Client: The target is a salivary secreted peptide from Ditrysia, possibly a single domain of it: MKLYILGLLLAVVVATECGHTFMGTNVMRRQAHHAKAKFAANTFSKRIEYVSYTIPNSHNQSIQGILAYDLTNSGASANVTSGGLGFNHVTLRLKSDRGKRLQYDIYIYV

The starting design is a 64-residue minibinder: DELIKKIIKMAKKLLRLKKELDEGIKQGPDKGFERNQQLDHEIKKLRKEFKKNIAKLIKEIAHN

The two are predicted to dock like this:
């Protein structure tokens, strides 16, 4: 009985996991960039990849919103390592769970 | 018994919020940015509490 309940509760923990990242806003902003990042799993380790975007010919334009949707529904993460909100460029470090692939849908607003 | 009821209530809420977020994401990135951000924040916050209460339940079982 109690092991059955614990099993169900742990299944809920797994089913509700996600690695989305929301930064800034898209209110009254233009979607300047959309990129899909897809990388195969490493067998025994996390997959780590870097993706970058720079606003082309940007005079007085800066990044106002960053959206990274994790399509694997896992413990993946996306973190800014350079630039970001208020800059004309951004670099995101994408990390997967061990043994899982990376798949992010990334949107940049200016 | 009270702990189990609390945990089940949290589980139902987590599943409802996750379903709402998944549906919100399907509507595209431009609509619901703020709403999806709020759902994501609430889910992550509630998952932390949910895990804490599961750990408490495991300790109660181990002592009985």
């Amino acid at each position: 009985m109690k092991l059955y309940i614990l099993g169900l509760l742990l299944a809920v923990v797994v089913a509700t996991e996600c690695g989305h990242t929301f930064m800034g806003t898209n209110v009254m902003r233009r979607q300047a960039h959309h990129a899909k990042a897809k990388f195969a799993a490493n067998t025994f380790s996390k997959r780590i990849e870097y993706v970058s975007y720079t606003i082309p010919n940007s005079h007085n334009q800066s990044i106002q919103g960053i959206l990274a949707y994790d399509l694997t529904n896992s413990g993946a993460s996306a973190n800014v390592t350079s630039g970001g909100l208020g800059f004309n460029h951004v670099t995101l470090r994408l990390k997967s769970d061990r043994g899982k692939r990376l798949q992010y849908d990334i949107y940049i607003y200016v | 018994d009270e702990l189990i009821k609390k945990i089940i209530k949290m589980a139902k809420k987590l599943l409802r919020l996750k379903k709402e977020l998944d549906e919100g994401i399907k509507q595209g990135p431009d609509k619901g940015f703020e709403r999806n951000q709020q759902l994501d924040h609430e889910i992550k916050k509630l998952r932390k509490e949910f895990k804490k209460n599961i750990a408490k339940l495991i300790k109660e079982i181990a002592h009985n």

Where does it sit?

Consultant: Its two helices meet a largely hydrophobic target helix, including Leu6, Leu9, Val12, Val13 and Thr16, and a patch of strands and loops around His20, Phe22, Asn26, Leu67 and Tyr69. Every structure and binding outcome here is a prediction from a modeled interface, not a measurement.

Client: What does Lys18→Leu + Arg47→Ala do to the binder?

Consultant: The predicted effect is strongly negative. In the starting design, Lys18 on the first helix hydrogen-bonds to target Asn73, and Arg47 on the second to target Thr16 and the Val13 backbone. Neither new side chain can make such bonds, and the mutant cannot be placed reliably on the target. Either loss could be responsible, and we keep the starting design.

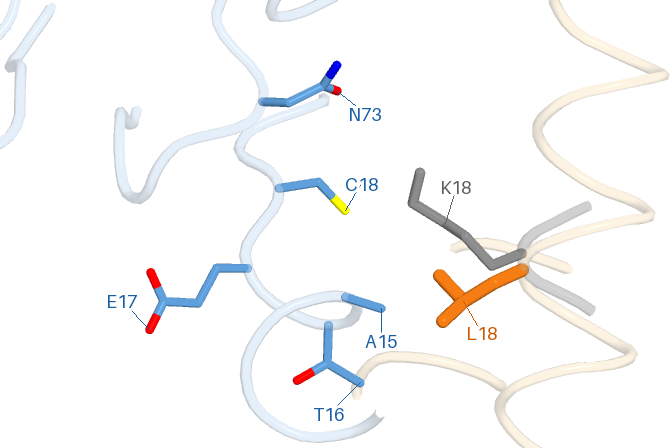
Lys18→Leu near target Thr16 and Asn73, with the old side chain gray, the new one orange and target residues blue. Throughout, dashed lines are the polar contacts of just the one model drawn; the text counts only contacts that most of the models share.

Client: And Ile7→Leu?

Consultant: This mutant is expected to be a stronger binder and becomes the working design. Both side chains rest on target Leu9 from the first helix, but nearby binder Ile4 now reaches target Ile5. Leucine suits helices and branches farther from the backbone, which may let the helices settle together.

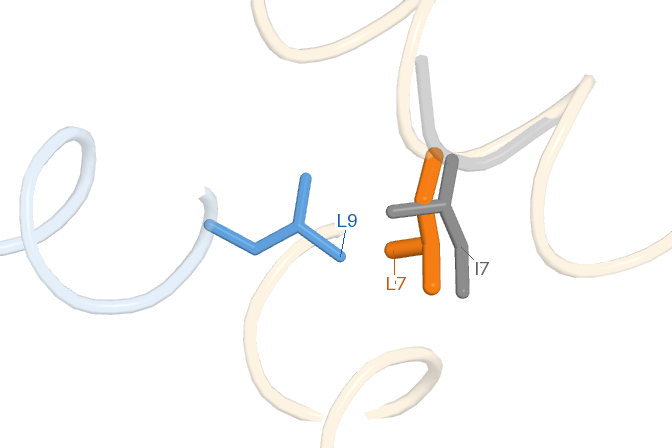
Ile7→Leu beside target Leu9.

Client: What about Leu7→Tyr?

Consultant: It is less likely to bind, by the model, so Leu7 stays. Tyrosine still touches target Leu9, and binder Leu57 and Glu60 even gain contacts with target Lys2. The contacts don't explain the drop, though a bulky, polar-tipped ring may suit this spot poorly.

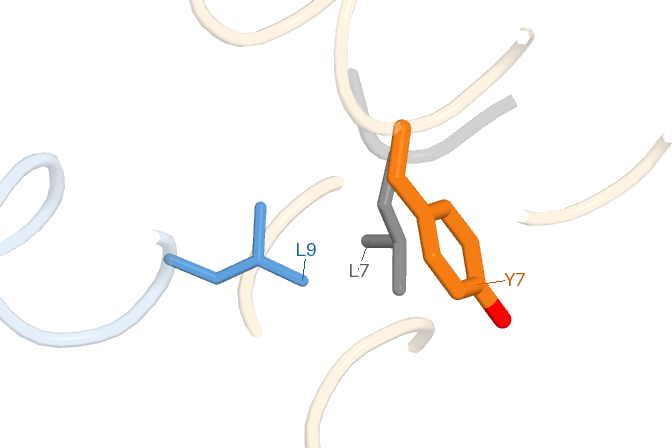
Leu7→Tyr beside target Leu9.

Client: How does Ile25→Met fare?

Consultant: The predicted effect is neutral, and Ile25 remains. At the end of the first helix, isoleucine lies against target His20 and Tyr69. The longer methionine also reaches target Phe22 and Leu67, but binder Asn36 loses its hydrogen bond to target Tyr69, perhaps offsetting the gain.

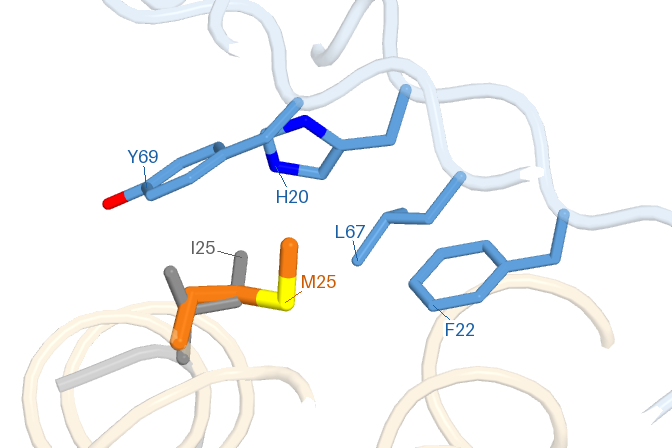
Ile25→Met among target His20, Phe22, Leu67 and Tyr69.

Client: And Asp1→Ser + Gln37→Lys?

Consultant: The predicted effect is positive, and both enter the working design. On the second helix, Lys37 keeps glutamine's contact with target Phe22 and adds a hydrogen bond to the target Gly24 backbone. Binder Glu34 picks up target Thr25 and Val27, while binder Phe33 leaves target Phe22. Lysine's long stem and amine tip plausibly suit a ring beside an exposed carbonyl. Position 1 makes no lasting target contact either way, but the pairing prevents crediting Lys37 alone.

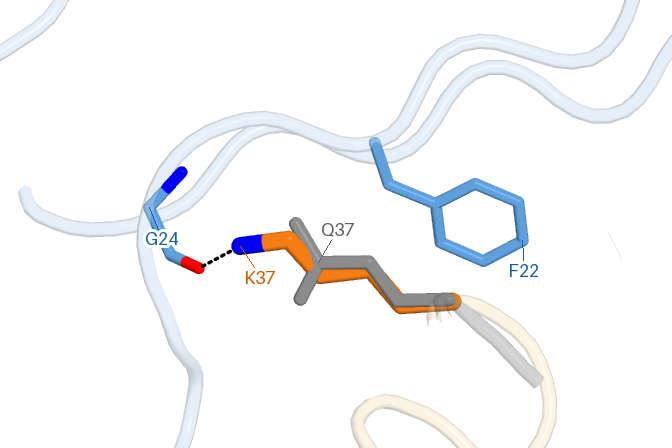
Gln37→Lys with target Phe22 and Gly24.

Client: What does Lys51→Met do?

Consultant: By the model, it is about as likely to bind, and is not adopted. Either side chain leans on target Val13 from the second helix, suggesting that the contact depends on a nonpolar stem more than a charge.

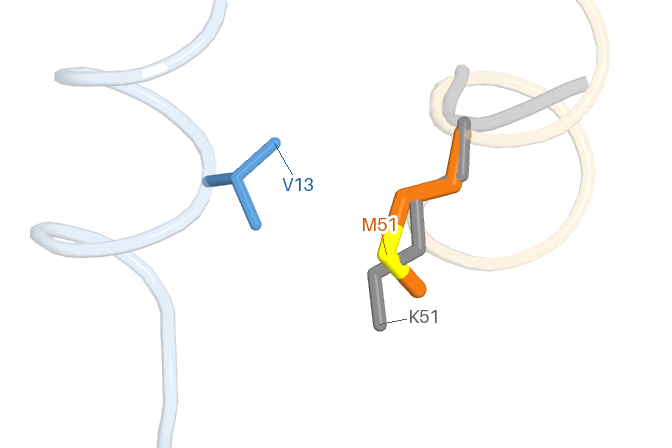
Lys51→Met against target Val13.

Client: And Ile54→Phe?

Consultant: A weaker binder is expected, so Ile54 stays. From the second helix, isoleucine meets target Leu9 and Leu10, and the ring adds Leu6. However, binder Ile4, Phe50 and Ile61 lose target Ile5, Val12 and Lys2, respectively. The extra bulk may wedge the helices apart.

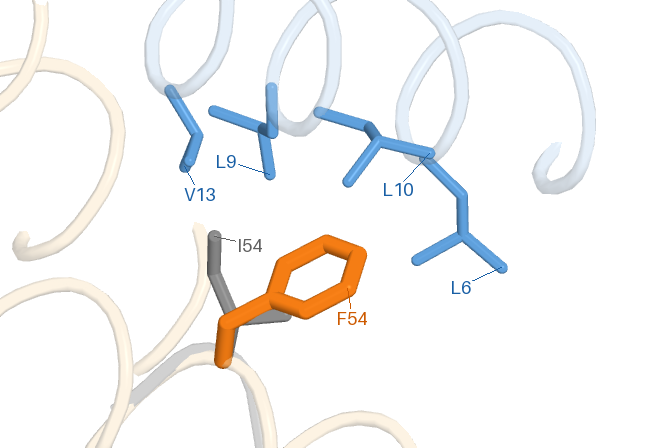
Ile54→Phe with target Leu6, Leu9, Leu10 and Val13.

Client: What about Asp40→Phe?

Consultant: Predicted binding is essentially unchanged, and we keep Asp40. Midway along the second helix, aspartate touches target Phe22, while phenylalanine also covers Cys18 and His20. Binder Lys44 loses its hydrogen bond to the target His20 backbone, which may cancel the added packing.

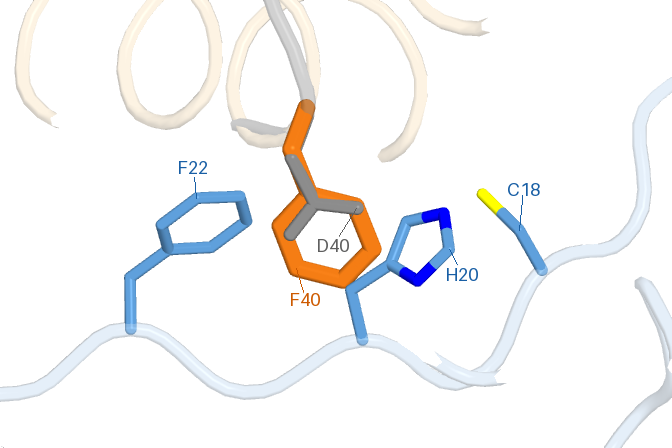
Asp40→Phe over target Cys18, His20 and Phe22.

Client: How does Asn36→Ile do?

Consultant: The model makes it less likely to bind, so Asn36 remains. This second-helix asparagine touches target Phe22 and hydrogen-bonds to Tyr69. Isoleucine keeps only the packing, and binder Pro29 gains a backbone bond to target Asn26. A nonpolar side chain is probably a poor neighbor for the tyrosine hydroxyl.

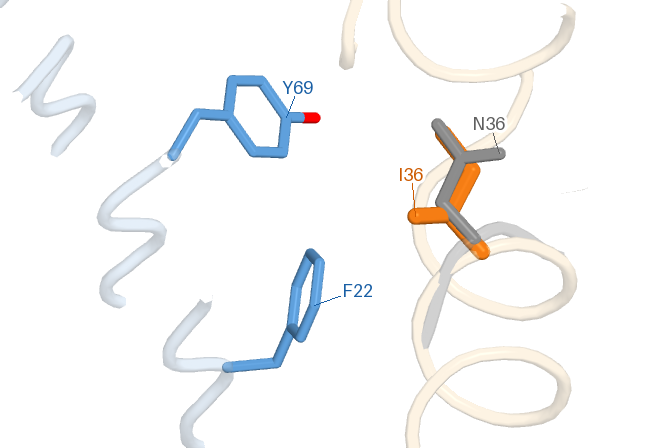
Asn36→Ile near target Phe22 and Tyr69.

Client: And Ala11→Val + Ile25→Val?

Consultant: The predicted effect is negative, and neither is kept. Position 11 still touches target Val12, and position 25 still meets target His20 and Tyr69, but binder Leu14 and Leu15 lose target Val12. The larger residue at 11 might push the first helix away, although shortening Ile25 could matter too.

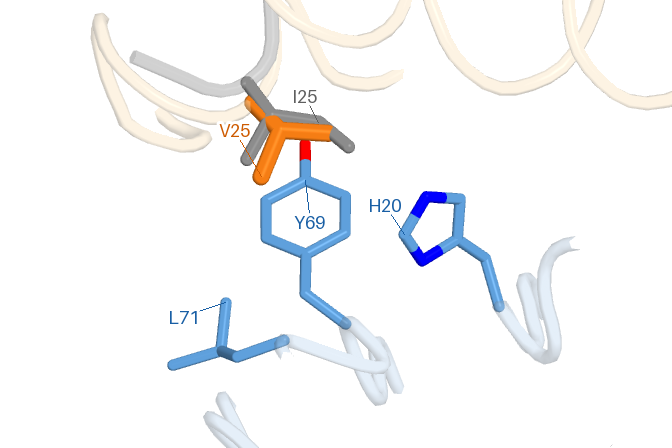
Ile25→Val near target His20, Tyr69 and Leu71.

Client: What about Asp40→Asn + Leu57→Phe?

Consultant: This is expected to be a comparable binder, so the working design stands. Asn40 touches target Phe22 as aspartate does. Late in the second helix, Leu57 only grazes target Leu6 and Leu9, whereas phenylalanine lies against both, plus Lys2 and Ile5. That broader coverage brings this pair no predicted gain.

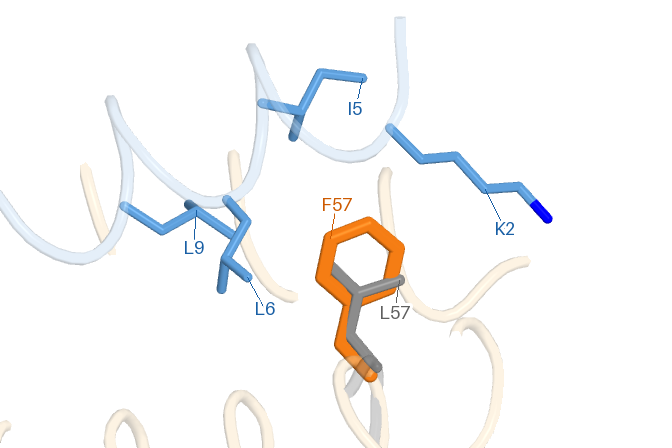
Leu57→Phe with target Lys2, Ile5, Leu6 and Leu9.

Client: And Asn36→Lys?

Consultant: Its predicted effect is neutral, and it is not carried forward. Lysine preserves both the packing on target Phe22 and the hydrogen bond to Tyr69, while contacts around the binder's turn rearrange. Set beside the isoleucine mutant, this suggests that polarity matters more than length here.

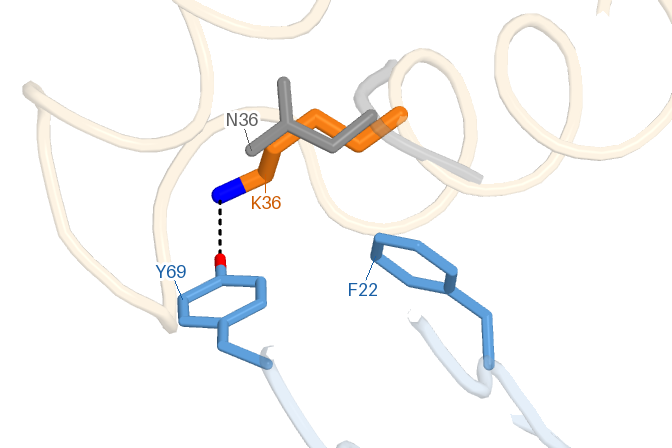
Asn36→Lys with target Phe22 and Tyr69.

Client: What does Phe33→Tyr + Phe50→Trp do?

Consultant: A much weaker binder is expected, so both phenylalanines stay. Early in the second helix, Phe33 nestles among target Gly24, Thr25, Asn26, Ile66, Leu67 and Tyr109. Tyrosine bonds to the target Met23 backbone but loses Gly24 and Ile66. Trp50 keeps target Leu9, Val12 and Val13, though binder Lys51 loses Val13. Either enlarged ring may be too big.

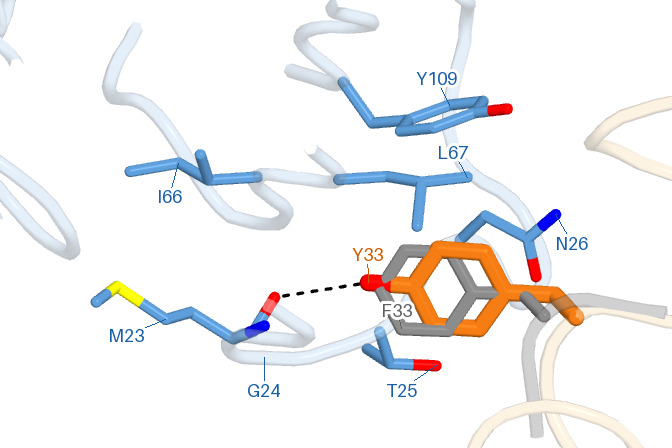
Phe33→Tyr among target Met23, Gly24, Thr25, Asn26, Ile66, Leu67 and Tyr109.

Client: And Asn36→Leu + Arg47→Leu?

Consultant: This pair is less likely to bind, by the model, and is set aside. Leu36 keeps target Phe22 but cannot bond to Tyr69, which binder Asp22 takes up instead. Leu47 touches target Val13 and Glu17 without arginine's bonds to Val13 and Thr16. Both swap hydrogen bonding for plain packing, and either could account for the decline.

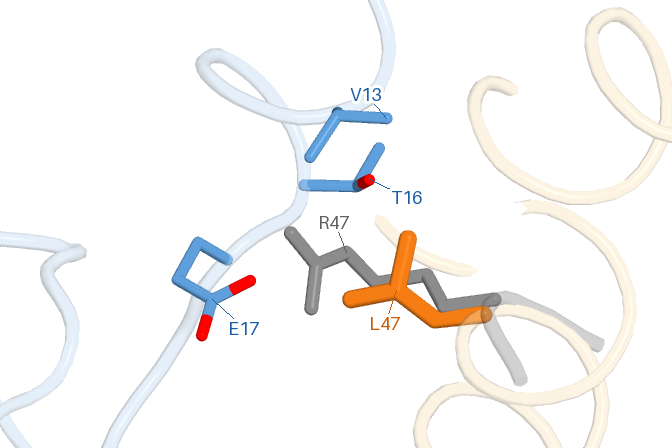
Arg47→Leu near target Val13, Thr16 and Glu17.

Client: How about Leu14→Trp + Arg47→Asn?

Consultant: The predicted effect is sharply negative, so neither is adopted. Position 14 trades target Val12 for Thr16, and Asn47 only brushes Thr16, apparently too short to replace arginine. Binder Lys51 gains a salt bridge to target Glu17, but binder Ile4, Leu7 and Ala11 lose their hold on the target helix. Tryptophan's bulk, arginine's loss or both may unseat the first helix.

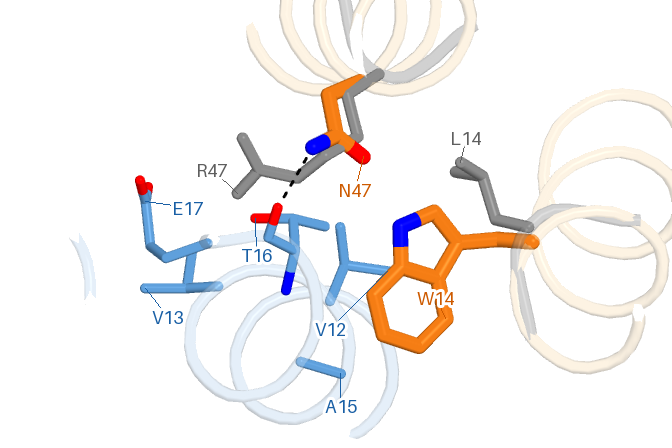
Leu14→Trp + Arg47→Asn along target Val12, Val13, Ala15, Thr16 and Glu17.

Client: And Ala55→Lys?

Consultant: No real change in binding is predicted, and Ala55 stays. Neither side chain makes a persistent target contact from this spot on the second helix, which probably explains the indifference.

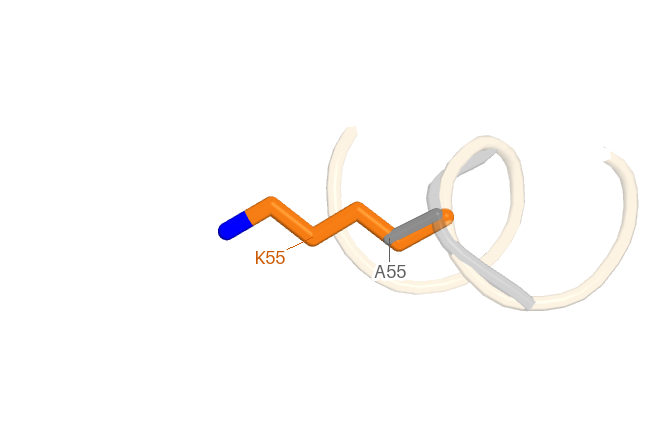
Ala55→Lys, with no target residue close enough to be drawn.

Client: What about Glu34→Tyr?

Consultant: It is about equally likely to bind, by the model, so we retain Glu34. Like glutamate, tyrosine hydrogen-bonds to Thr25 and touches Val27 in the target loop, and it adds packing on Thr25. Nearby contacts shuffle, with binder Pro29 replacing Asp30 as the backbone partner of target Asn26. This looks like an even exchange.

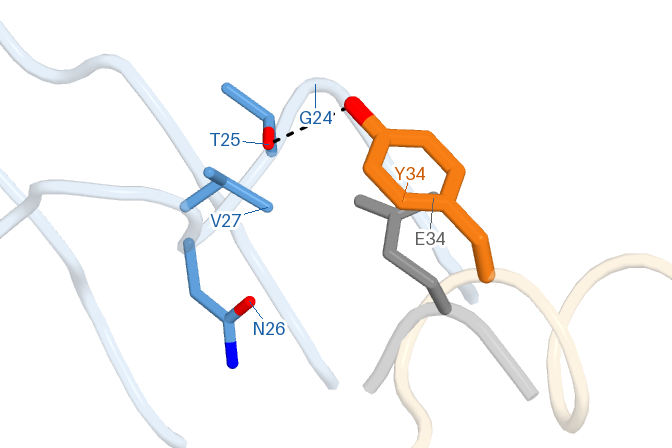
Glu34→Tyr beside target Gly24, Thr25, Asn26 and Val27.

Client: And Phe33→Asn + Ile58→Met?

Consultant: A similar binder is expected, leaving the working design as it is. Asn33 gives up much of the ring's packing, but keeps target Asn26 and Leu67, touches Phe22 and hydrogen-bonds to Tyr69. Binder Pro29 gains target Leu67 and Tyr69, perhaps compensating. Met58 meets target Leu6 as isoleucine does. At least in this pairing, position 33 can do without a ring.

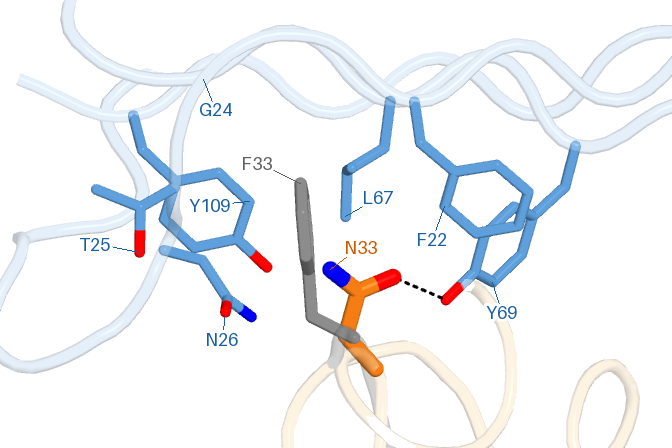
Phe33→Asn near target Phe22, Asn26, Leu67 and Tyr69.

Client: What does Leu7→Phe + Leu21→Pro do?

Consultant: By the model, it is far less likely to bind, and neither is kept. Phe7 still touches target Leu9, but Pro21 loses leucine's contact with target His20 and merely skims Tyr69. Binder Leu14 and Leu15 lose target Val12, and binder Ile25 loses target His20. Proline probably distorts the first helix, though the ring at 7 may contribute, as the tyrosine mutant suggests.

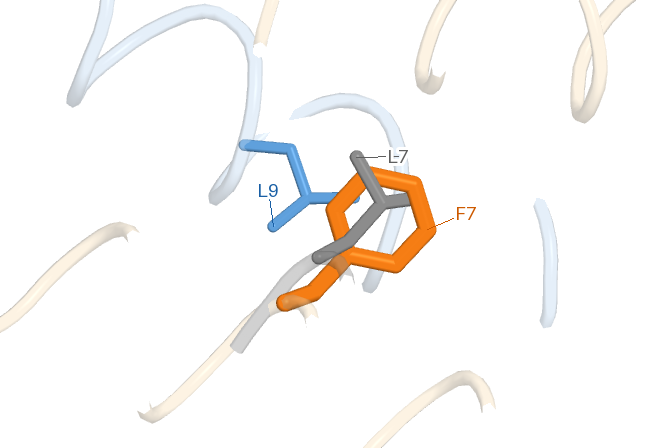
Leu7→Phe beside target Leu9.

Client: Which design is best overall?

Consultant: The working design with Asp1→Ser + Ile7→Leu + Gln37→Lys. It is expected to be a much stronger binder than the start, and its modeled interface is confident. Its sequence is: SELIKKLIKMAKKLLRLKKELDEGIKQGPDKGFERNKQLDHEIKKLRKEFKKNIAKLIKEIAHN

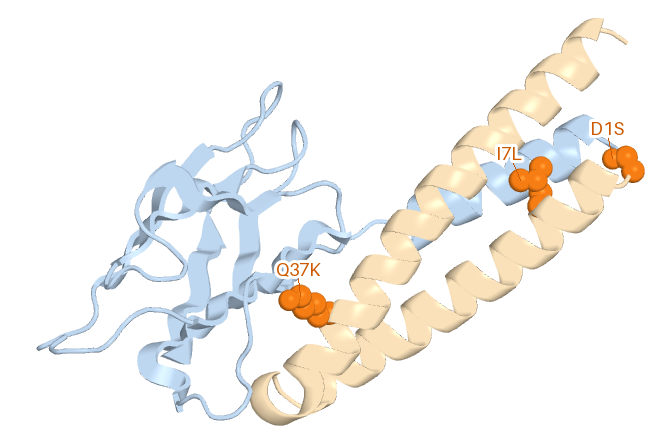
The final complex, with the target pale blue, the binder pale orange and side chains that differ from the start as orange spheres.

Client: So what does this target want from a binder?

Consultant: Along the target helix, the predictions favor close-fitting hydrophobic side chains: binder Leu7 and Ile54 on target Leu9, and binder Ala11, Leu14, Leu15 and Phe50 around target Val12. They also favor keeping binder Arg47, which hydrogen-bonds near that helix's end. Every mutant replacing it is predicted to be weaker, although each carries another substitution.

On the strands and loops, they favor nonpolar binder residues at 21 and 25 against target His20, asparagine or lysine at 36 facing target Tyr69, and Lys37 reaching the target Gly24 backbone, a gain seen only together with Ser1. Binder positions 34, 40, 51 and 55 tolerate the alternatives tried.

The predictions argue against rings at binder positions 7 and 54 and a nonpolar residue at 36. From paired substitutions, they also caution against enlarging 11, 14, 33 or 50, removing Lys18, or putting proline in the first helix. Added packing alone does not reliably improve predicted binding, so the favored substitutions are those that preserve the neighboring fit and hydrogen bonds.